Shaping a minibinder against Vibrio OsmC

How can a small helical protein hold a surface where greasy side chains lie among charged ones and exposed stretches of backbone? It has to cover the nonpolar parts while finding partners for the polar groups it takes out of water. That is the problem posed by this site on OsmC, an osmotically inducible protein from Vibrio. Every structure here is a prediction, and every verdict on binding is inferred from those structures, with nothing measured.

The target sequence is: MGIRVKPEQYGPIIAELRDNNVIYFGLKGTELTTSPPFDRPANMLLYSVASCLILSLQAVAKRKKIAIDPFHIEISAHKGAKLPIQIVQYDVVLSSSIHTDREIAASLLKSAKAICTVSNSLSGQFNLSVK

The 63-residue binder starts as: MSKEEIREMIIEEIINDILEAGDILYTILGKDPGSPRGEAVAAPFLKGFAEMLKQKIRRLLAQ

Predicted complex (target, then binder):
């Protein structure tokens, strides 16, 4: 335990693809920048997962010839209570701005997760949703 | 806060970051620690962590 209090949750972080085709990053509720903030190790991991998902979303949409609009990904991660201490769950939220049809947005996210090497290389459970 | 207290605070931040990075590596490598997929994520994570750590060490040395 020591004197430090470990958070039960990391993030939420935001990765946002804007109409200039550039990804912006930051903690939810803060000004987003083109370089992920170097604030703590877990957030750097979440930015990497979010970047991979955005690139995968673009690839899947292109392959399926589905037009997409600017969107963002929000990721939170949760630590387990047992040793070894590690992230056991990721909550991934895709903004509904990506497409007017919510079923299409959800299908794109599921397909993107399936080809996302970074997220598939991690232990833990991924919960995907569209908001 | 004295210069010594500020330096100790930064040292504690660095130590805590190293411990957290260990937890993240265990997350990356936990199910399949020798796999090419896990190692492919671990390498760029370690590079980013090293850059972050370098910036904090520079802050410490400026005290």
């Amino acid at each position: 335990m020591g004197i430090r209090v470990k958070p039960e949750q990391y993030g939420p972080i935001i990765a946002e693809l804007r109409d200039n085709n550039v990804i912006y990053f930051g903690l939810k509720g803060t000004e987003l920048t083109t370089s992920p903030p170097f604030d703590r190790p877990a957030n750097m991991l979440l930015y990497s997962v979010a970047s991979c998902l955005i690139l995968s979303l673009q690839a899947v949409a292109k392959r399926k010839k589905i037009a997409i609009d600017p969107f963002h990904i929000e990721i939170s991660a949760h630590k387990g209570a047992k040793l070894p201490i590690q992230i056991v769950q990721y909550d991934v939220v895709l903004s509904s701005s990506i497409h007017t049809d919510r079923e299409i947005a959800a299908s794109l996210l599921k397909s993107a997760k399936a080809i996302c090497t970074v997220s598939n290389s991690l232990s833990g459970q991924f919960n995907l949703s569209v908001k | 806060m004295s210069k010594e207290e500020i330096r100790e605070m930064i040292i504690e931040e660095i130590i805590n970051d190293i411990l957290e990075a260990g937890d993240i590596l265990y997350t990356i490598l936990g199910k399949d620690p020798g796999s090419p997929r896990g190692e492919a994520v671990a390498a760029p994570f370690l590079k980013g962590f090293a850059e972050m750590l370098k910036q904090k060490i520079r802050r410490l040395l400026a005290q």

The binder's first helix lays Ile24 across the target's Pro41, Ala42, Leu45 and Ile87, while Glu20 forms a salt bridge with the target's Arg40. Its second helix brings Phe45, Phe49 and Met52 against the same proline. Each mutant is made from the parent, meaning the best design so far, and compared with it.

What happens when the first helix receives I24V/Y26F? Predicted binding is weaker, and the parent stays. In the parent, Ile24 covers the nonpolar patch and Tyr26 rests on the target's Pro84. The mutant cannot be placed reliably, so its contacts are unknown. Valine gives up a carbon and phenylalanine a hydroxyl, and either loss could matter.

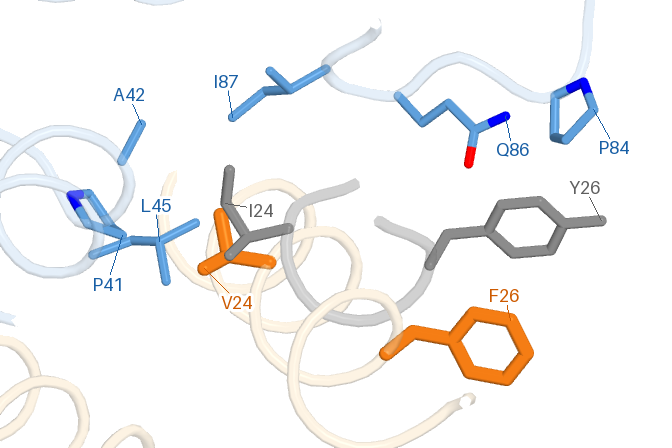
I24V/Y26F beside the target's Pro41, Ala42, Leu45, Pro84, Gln86 and Ile87, with old side chains gray, new ones orange and target residues blue. In every panel, a dashed line is a polar contact in that particular model; the text counts only contacts that most of the models share.

How does G38A fare in the second helix? The modelled interface improves, and this mutant becomes the parent. Alanine, like glycine, only grazes the target's Ser121, but it favors a helix more and may steady this one. Elsewhere the binder's Lys31 gains a hydrogen bond to the backbone of the target's Asn120, and Glu51 and Gln55 settle against the target's Phe38. The binder's Thr27 loses its backbone-to-backbone hydrogen bond with the target's Ser123.

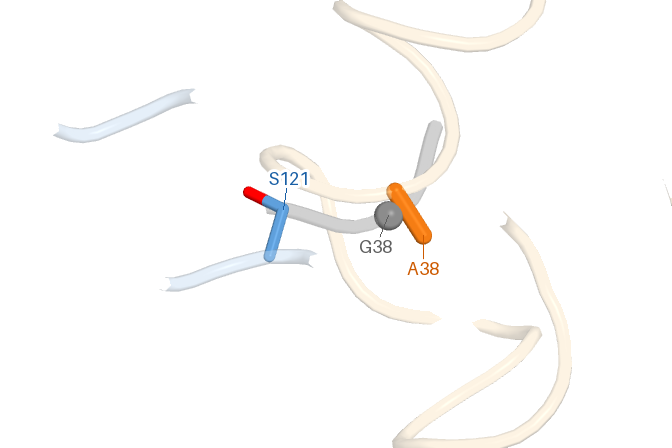
G38A and the target's Ser121.

What about an edit in each helix, G22K/Q55R? The pair is predicted to boost binding, and both are carried forward. Position 22 has no lasting contact with the target before or after, while Arg55 lies against the target's Phe38 as glutamine did. The binder's Thr27 regains backbone hydrogen bonding with the target's Ser123. Lysine may stiffen the helix, and arginine suits an aromatic neighbor, but their shares cannot be separated.

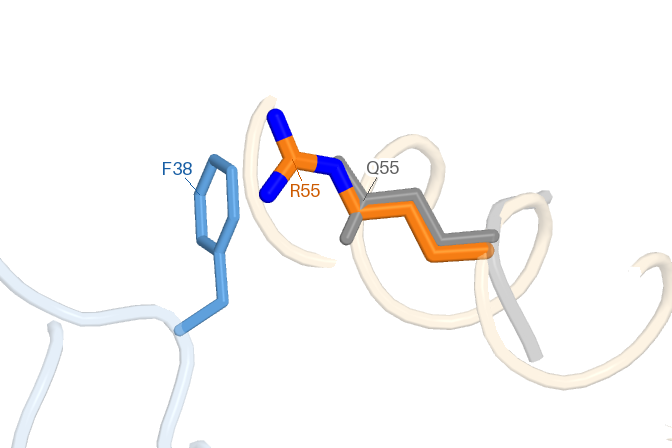
Q55R and the target's Phe38.

What does M9E do early in the first helix? Predicted binding is essentially unchanged, so the parent is kept. Neither methionine nor glutamate holds a contact with the target, which probably explains the indifference.

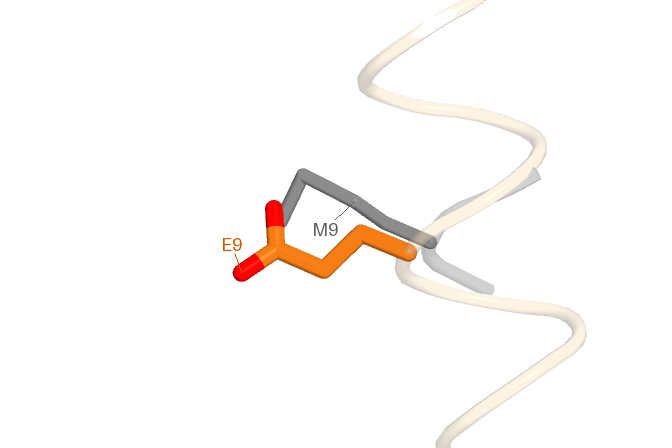
M9E, with no target residue near enough to be drawn.

How does the second helix take R37E/A50K? The modelled interface deteriorates sharply, and the pair is dropped. Glu37 brushes the target's Ser121 much as arginine did, and position 50 stays clear of the target. Yet the binder's Thr27 loses its backbone-to-backbone bond with the target's Ser123, and Ile28 leaves the target's Leu122. This mutant alone cannot say which edit is responsible.

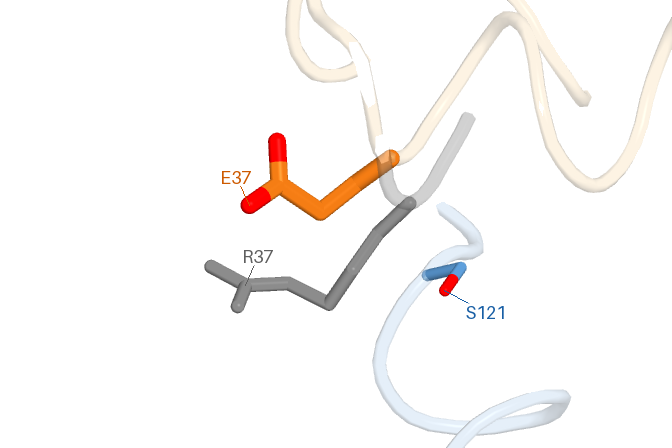
R37E and the target's Ser121.

What follows from V41Y, an aromatic ring in the second helix? This edit is predicted to diminish binding and is not kept. The binder's valine lightly touches the target's Leu45, Val118, Ser121 and Leu122. Tyrosine packs against Val118 and Ser121 and hydrogen-bonds to the target's Thr117. Added contacts need not be a net gain, and the ring may fit this corner less comfortably than a compact side chain.

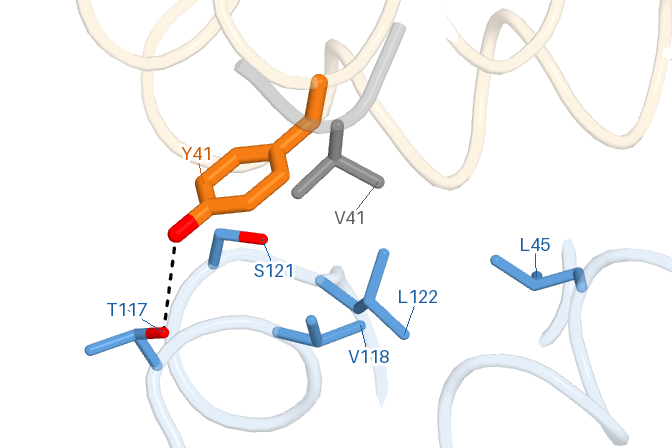
V41Y among the target's Leu45, Thr117, Val118, Ser121 and Leu122.

What does R37E do by itself? Predicted binding is much weaker, and the parent stands. Arginine only skims the target's Ser121, yet with glutamate the binder has no dependable placement. The charge reversal is enough to do harm in this parent, though so faint a contact does not explain why.

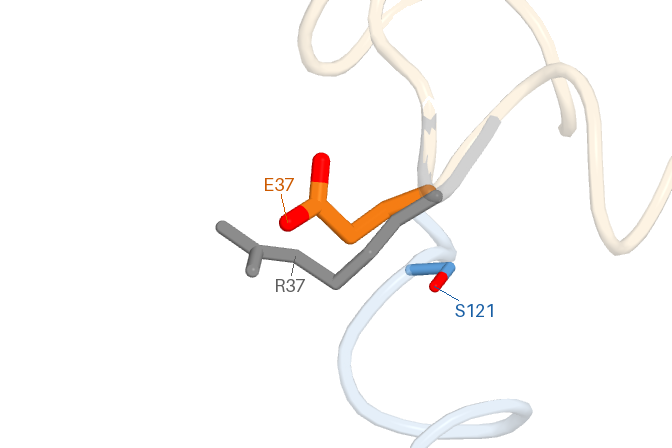
R37E alone, with the target's Ser121.

And A50K by itself? The modelled interface improves, making this the new parent. Lys50 engages the target no more than alanine did, but the binder's Arg55 gains a hydrogen bond to the backbone of the target's Phe38. The effect seems indirect, perhaps a small adjustment of the second helix. This points to R37E as the trouble in the earlier pair.

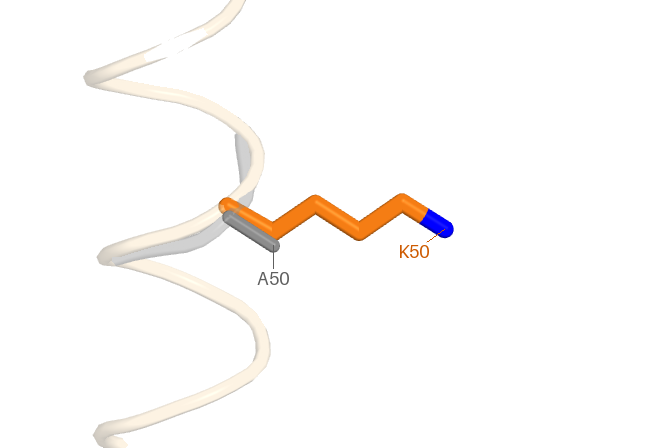
A50K, with no target residue within drawing range.

How does position 37 respond to R37Y? Predicted binding weakens, so arginine stays. It lies lightly by the target's Asn120 and Ser121, whereas tyrosine packs against the target's Thr117. As with V41Y, a ring reaches that threonine without benefit, though the contacts do not reveal the cause.

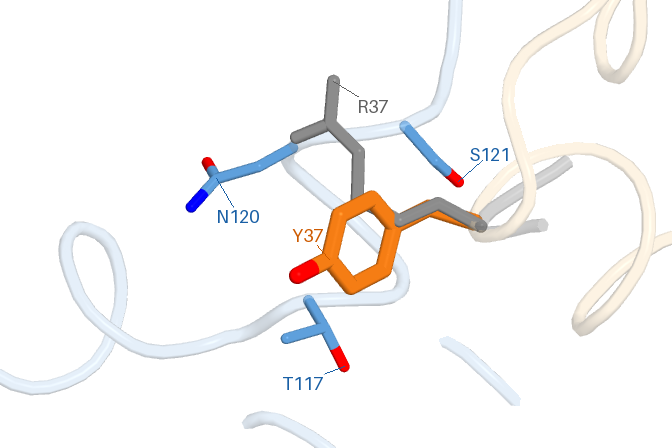
R37Y with the target's Thr117, Asn120 and Ser121.

What comes of K56L, far along the second helix? It is predicted to diminish binding greatly and is set aside. In the parent, Lys56 hydrogen-bonds to the backbone of the target's Asp39. A leucine side chain cannot donate that bond, and the mutant finds no trustworthy position on the target. The lysine plausibly anchors this end of the helix.

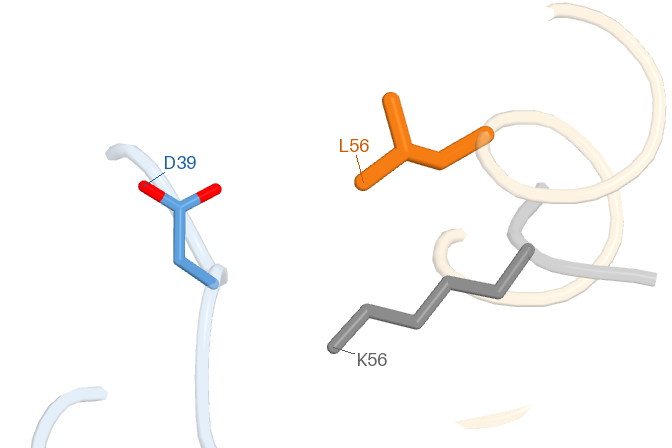
K56L laid onto the parent's pose, with the target's Asp39.

What happens with two acidic residues, R37E/P44D? Predicted binding is stronger, and both edits enter the parent. Glu37 just grazes the target's Ser121, without arginine's light touch on Asn120, and position 44 has no steady target contact either way. The binder's Asp23 even loses a salt bridge with the target's Lys79, so the contacts do not explain the gain. However, this mutant differs from the much poorer R37E/A50K mutant only by P44D, which therefore makes the difference between them. Removing a proline may let the second helix form more regularly. Whether Glu37 itself now helps is unknown.

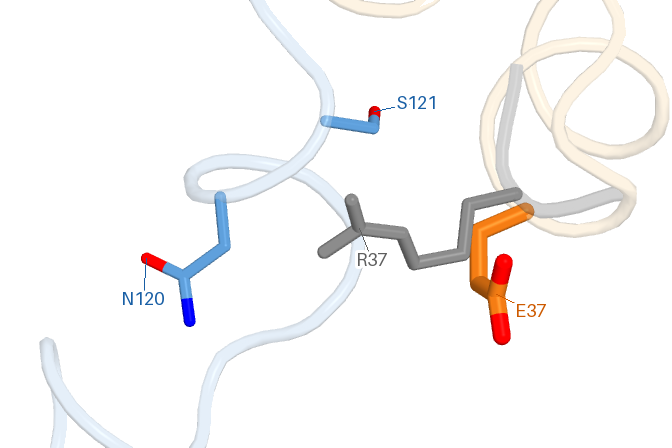
R37E with the target's Asn120 and Ser121.

What is the effect of D23A/F49H, spanning both helices? The modelled interface deteriorates badly, and neither edit is kept. In the parent, Asp23 rests on the target's Ile85 and Phe49 on its Pro41, while the mutant's placement is too uncertain to read. Alanine has less reach, and histidine offers proline a smaller, more polar ring, so either could be at fault.

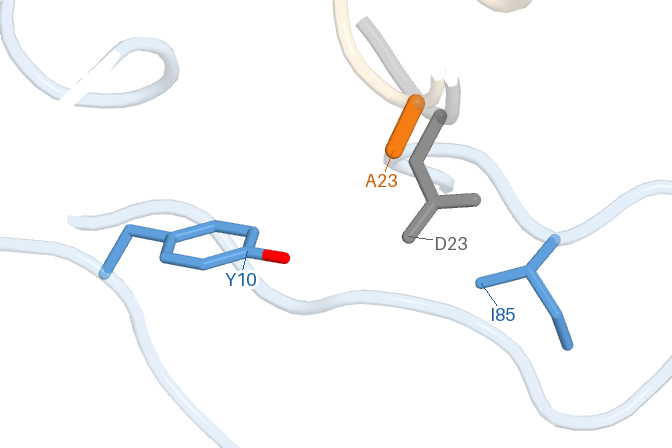
D23A laid onto the parent's pose, with the target's Tyr10 and Ile85.

How does the second helix respond to M52W? Predicted binding is far weaker, and methionine remains. Tryptophan meets the same target residues, Phe38, Arg40, Pro41 and Met44. The losses appear on the binder's other helix, where Ala21 leaves the target's Pro41 and Ile24 leaves both Pro41 and Ile87. The rigid ring probably props the binder away where flexible methionine lets it settle.

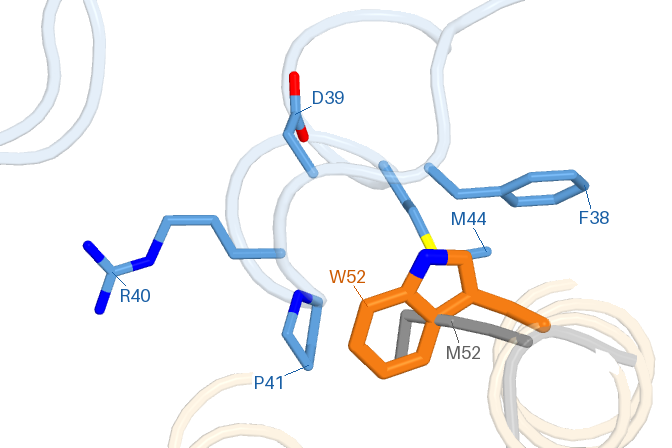
M52W with the target's Phe38, Asp39, Arg40, Pro41 and Met44.

What if one side chain shrinks and another grows, as in I24V/G48L? The combination is predicted to diminish binding severely and is discarded. Val24 keeps the target's Pro41, Ala42 and Leu45 but no longer reaches Ile87. Position 48 exchanges a faint touch on the target's Met44 for one on Phe38. The binder's Asp23 recovers its salt bridge with the target's Lys79, which is not enough. Both mutants containing Val24 do worse, suggesting that isoleucine's length matters, but each carries a second edit.

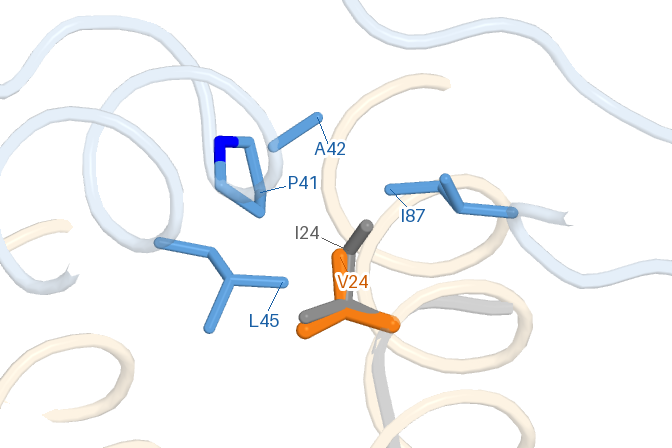
I24V with the target's Pro41, Ala42, Leu45 and Ile87.

What does A21M do midway along the first helix? The modelled interface deteriorates greatly, so alanine is retained. Methionine still lies on the target's Pro41, but the binder's Ile24 loses the target's Ile87, and its Val41 loses the target's Val118. The longer side chain seems to act as a wedge.

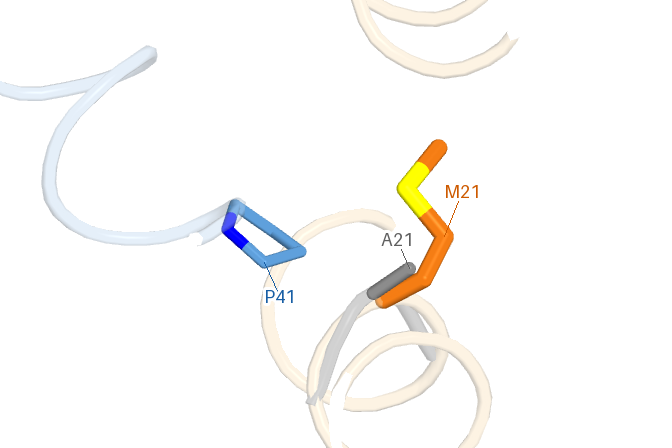
A21M and the target's Pro41.

And L19N, nearby in the same helix? Predicted binding falls steeply, and the parent is unchanged. Neither residue keeps a contact with the target, yet the binder's Ile24 again parts from the target's Ile87. Asparagine is more polar than leucine and less suited to a helix, so it may unsettle the structure that presents Ile24.

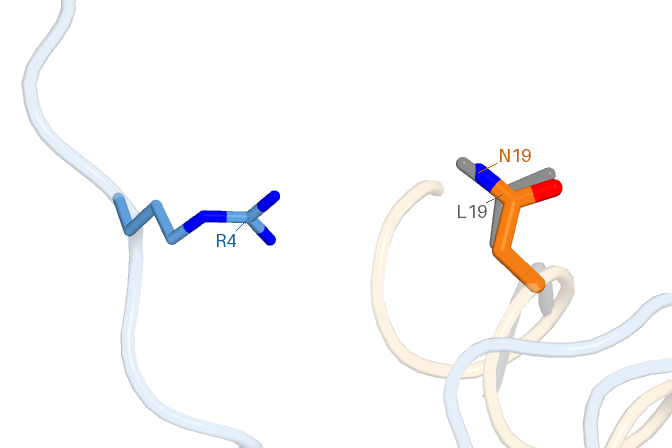
L19N and the target's Arg4.

What difference does one hydroxyl make in F45Y? Predicted binding is much weaker, and the edit is rejected. The binder's Phe45 packs against the target's Pro41, whereas the tyrosine mutant cannot be positioned with confidence. The hydroxyl may be crowded, or buried without a partner.

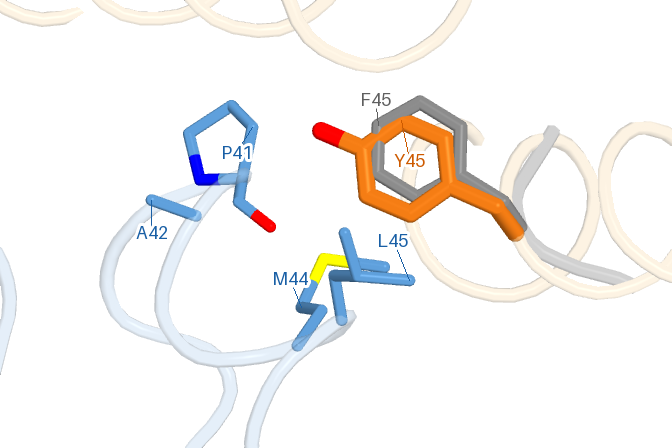
F45Y laid onto the parent's pose, with the target's Pro41, Ala42, Met44 and Leu45.

The best design overall is thus the R37E/P44D mutant, which carries G22K/R37E/G38A/P44D/A50K/Q55R relative to the start. Its interface is modelled with confidence, and its predicted binding is far stronger than the starting design's.

Its sequence is: MSKEEIREMIIEEIINDILEAKDILYTILGKDPGSPEAEAVAADFLKGFKEMLKRKIRRLLAQ

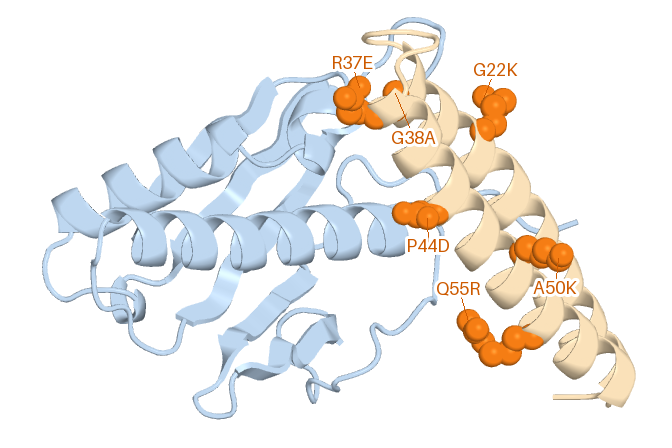
The whole final complex, with the target pale blue, the binder pale orange and side chains that differ from the start as orange spheres.

So what does this target want? The predictions favor a close, mostly nonpolar fit around its Pro41, with a small Ala21, a full-length Ile24, phenylalanines at 45 and 49, and a flexible Met52 on the binder. The binder's Ile28 covers the target's Leu45 and Leu122, its compact Val41 meets Val118, and its Asp23 and Tyr26 rest on Ile85 and Pro84.

Around this center, the favored design supplies polar partners, largely for the target's backbone. The binder's Glu20 bonds to the backbone of Ala42 and pairs with Arg40, Thr27 bonds to Ile87 and Ser123, and Lys31 to Asn120. The long, basic Arg55 and Lys56 reach the backbone of the target's Phe38 and Asp39.

The predictions also favor what looks like support for the binder's helices: Leu19, Ala38, Lys50 and aspartate in place of Pro44. They argue against extra bulk at binder positions 21, 41 and 52, a hydroxyl at 45, leucine at 56, tyrosine at 37, and glutamate at 37 while Pro44 remains.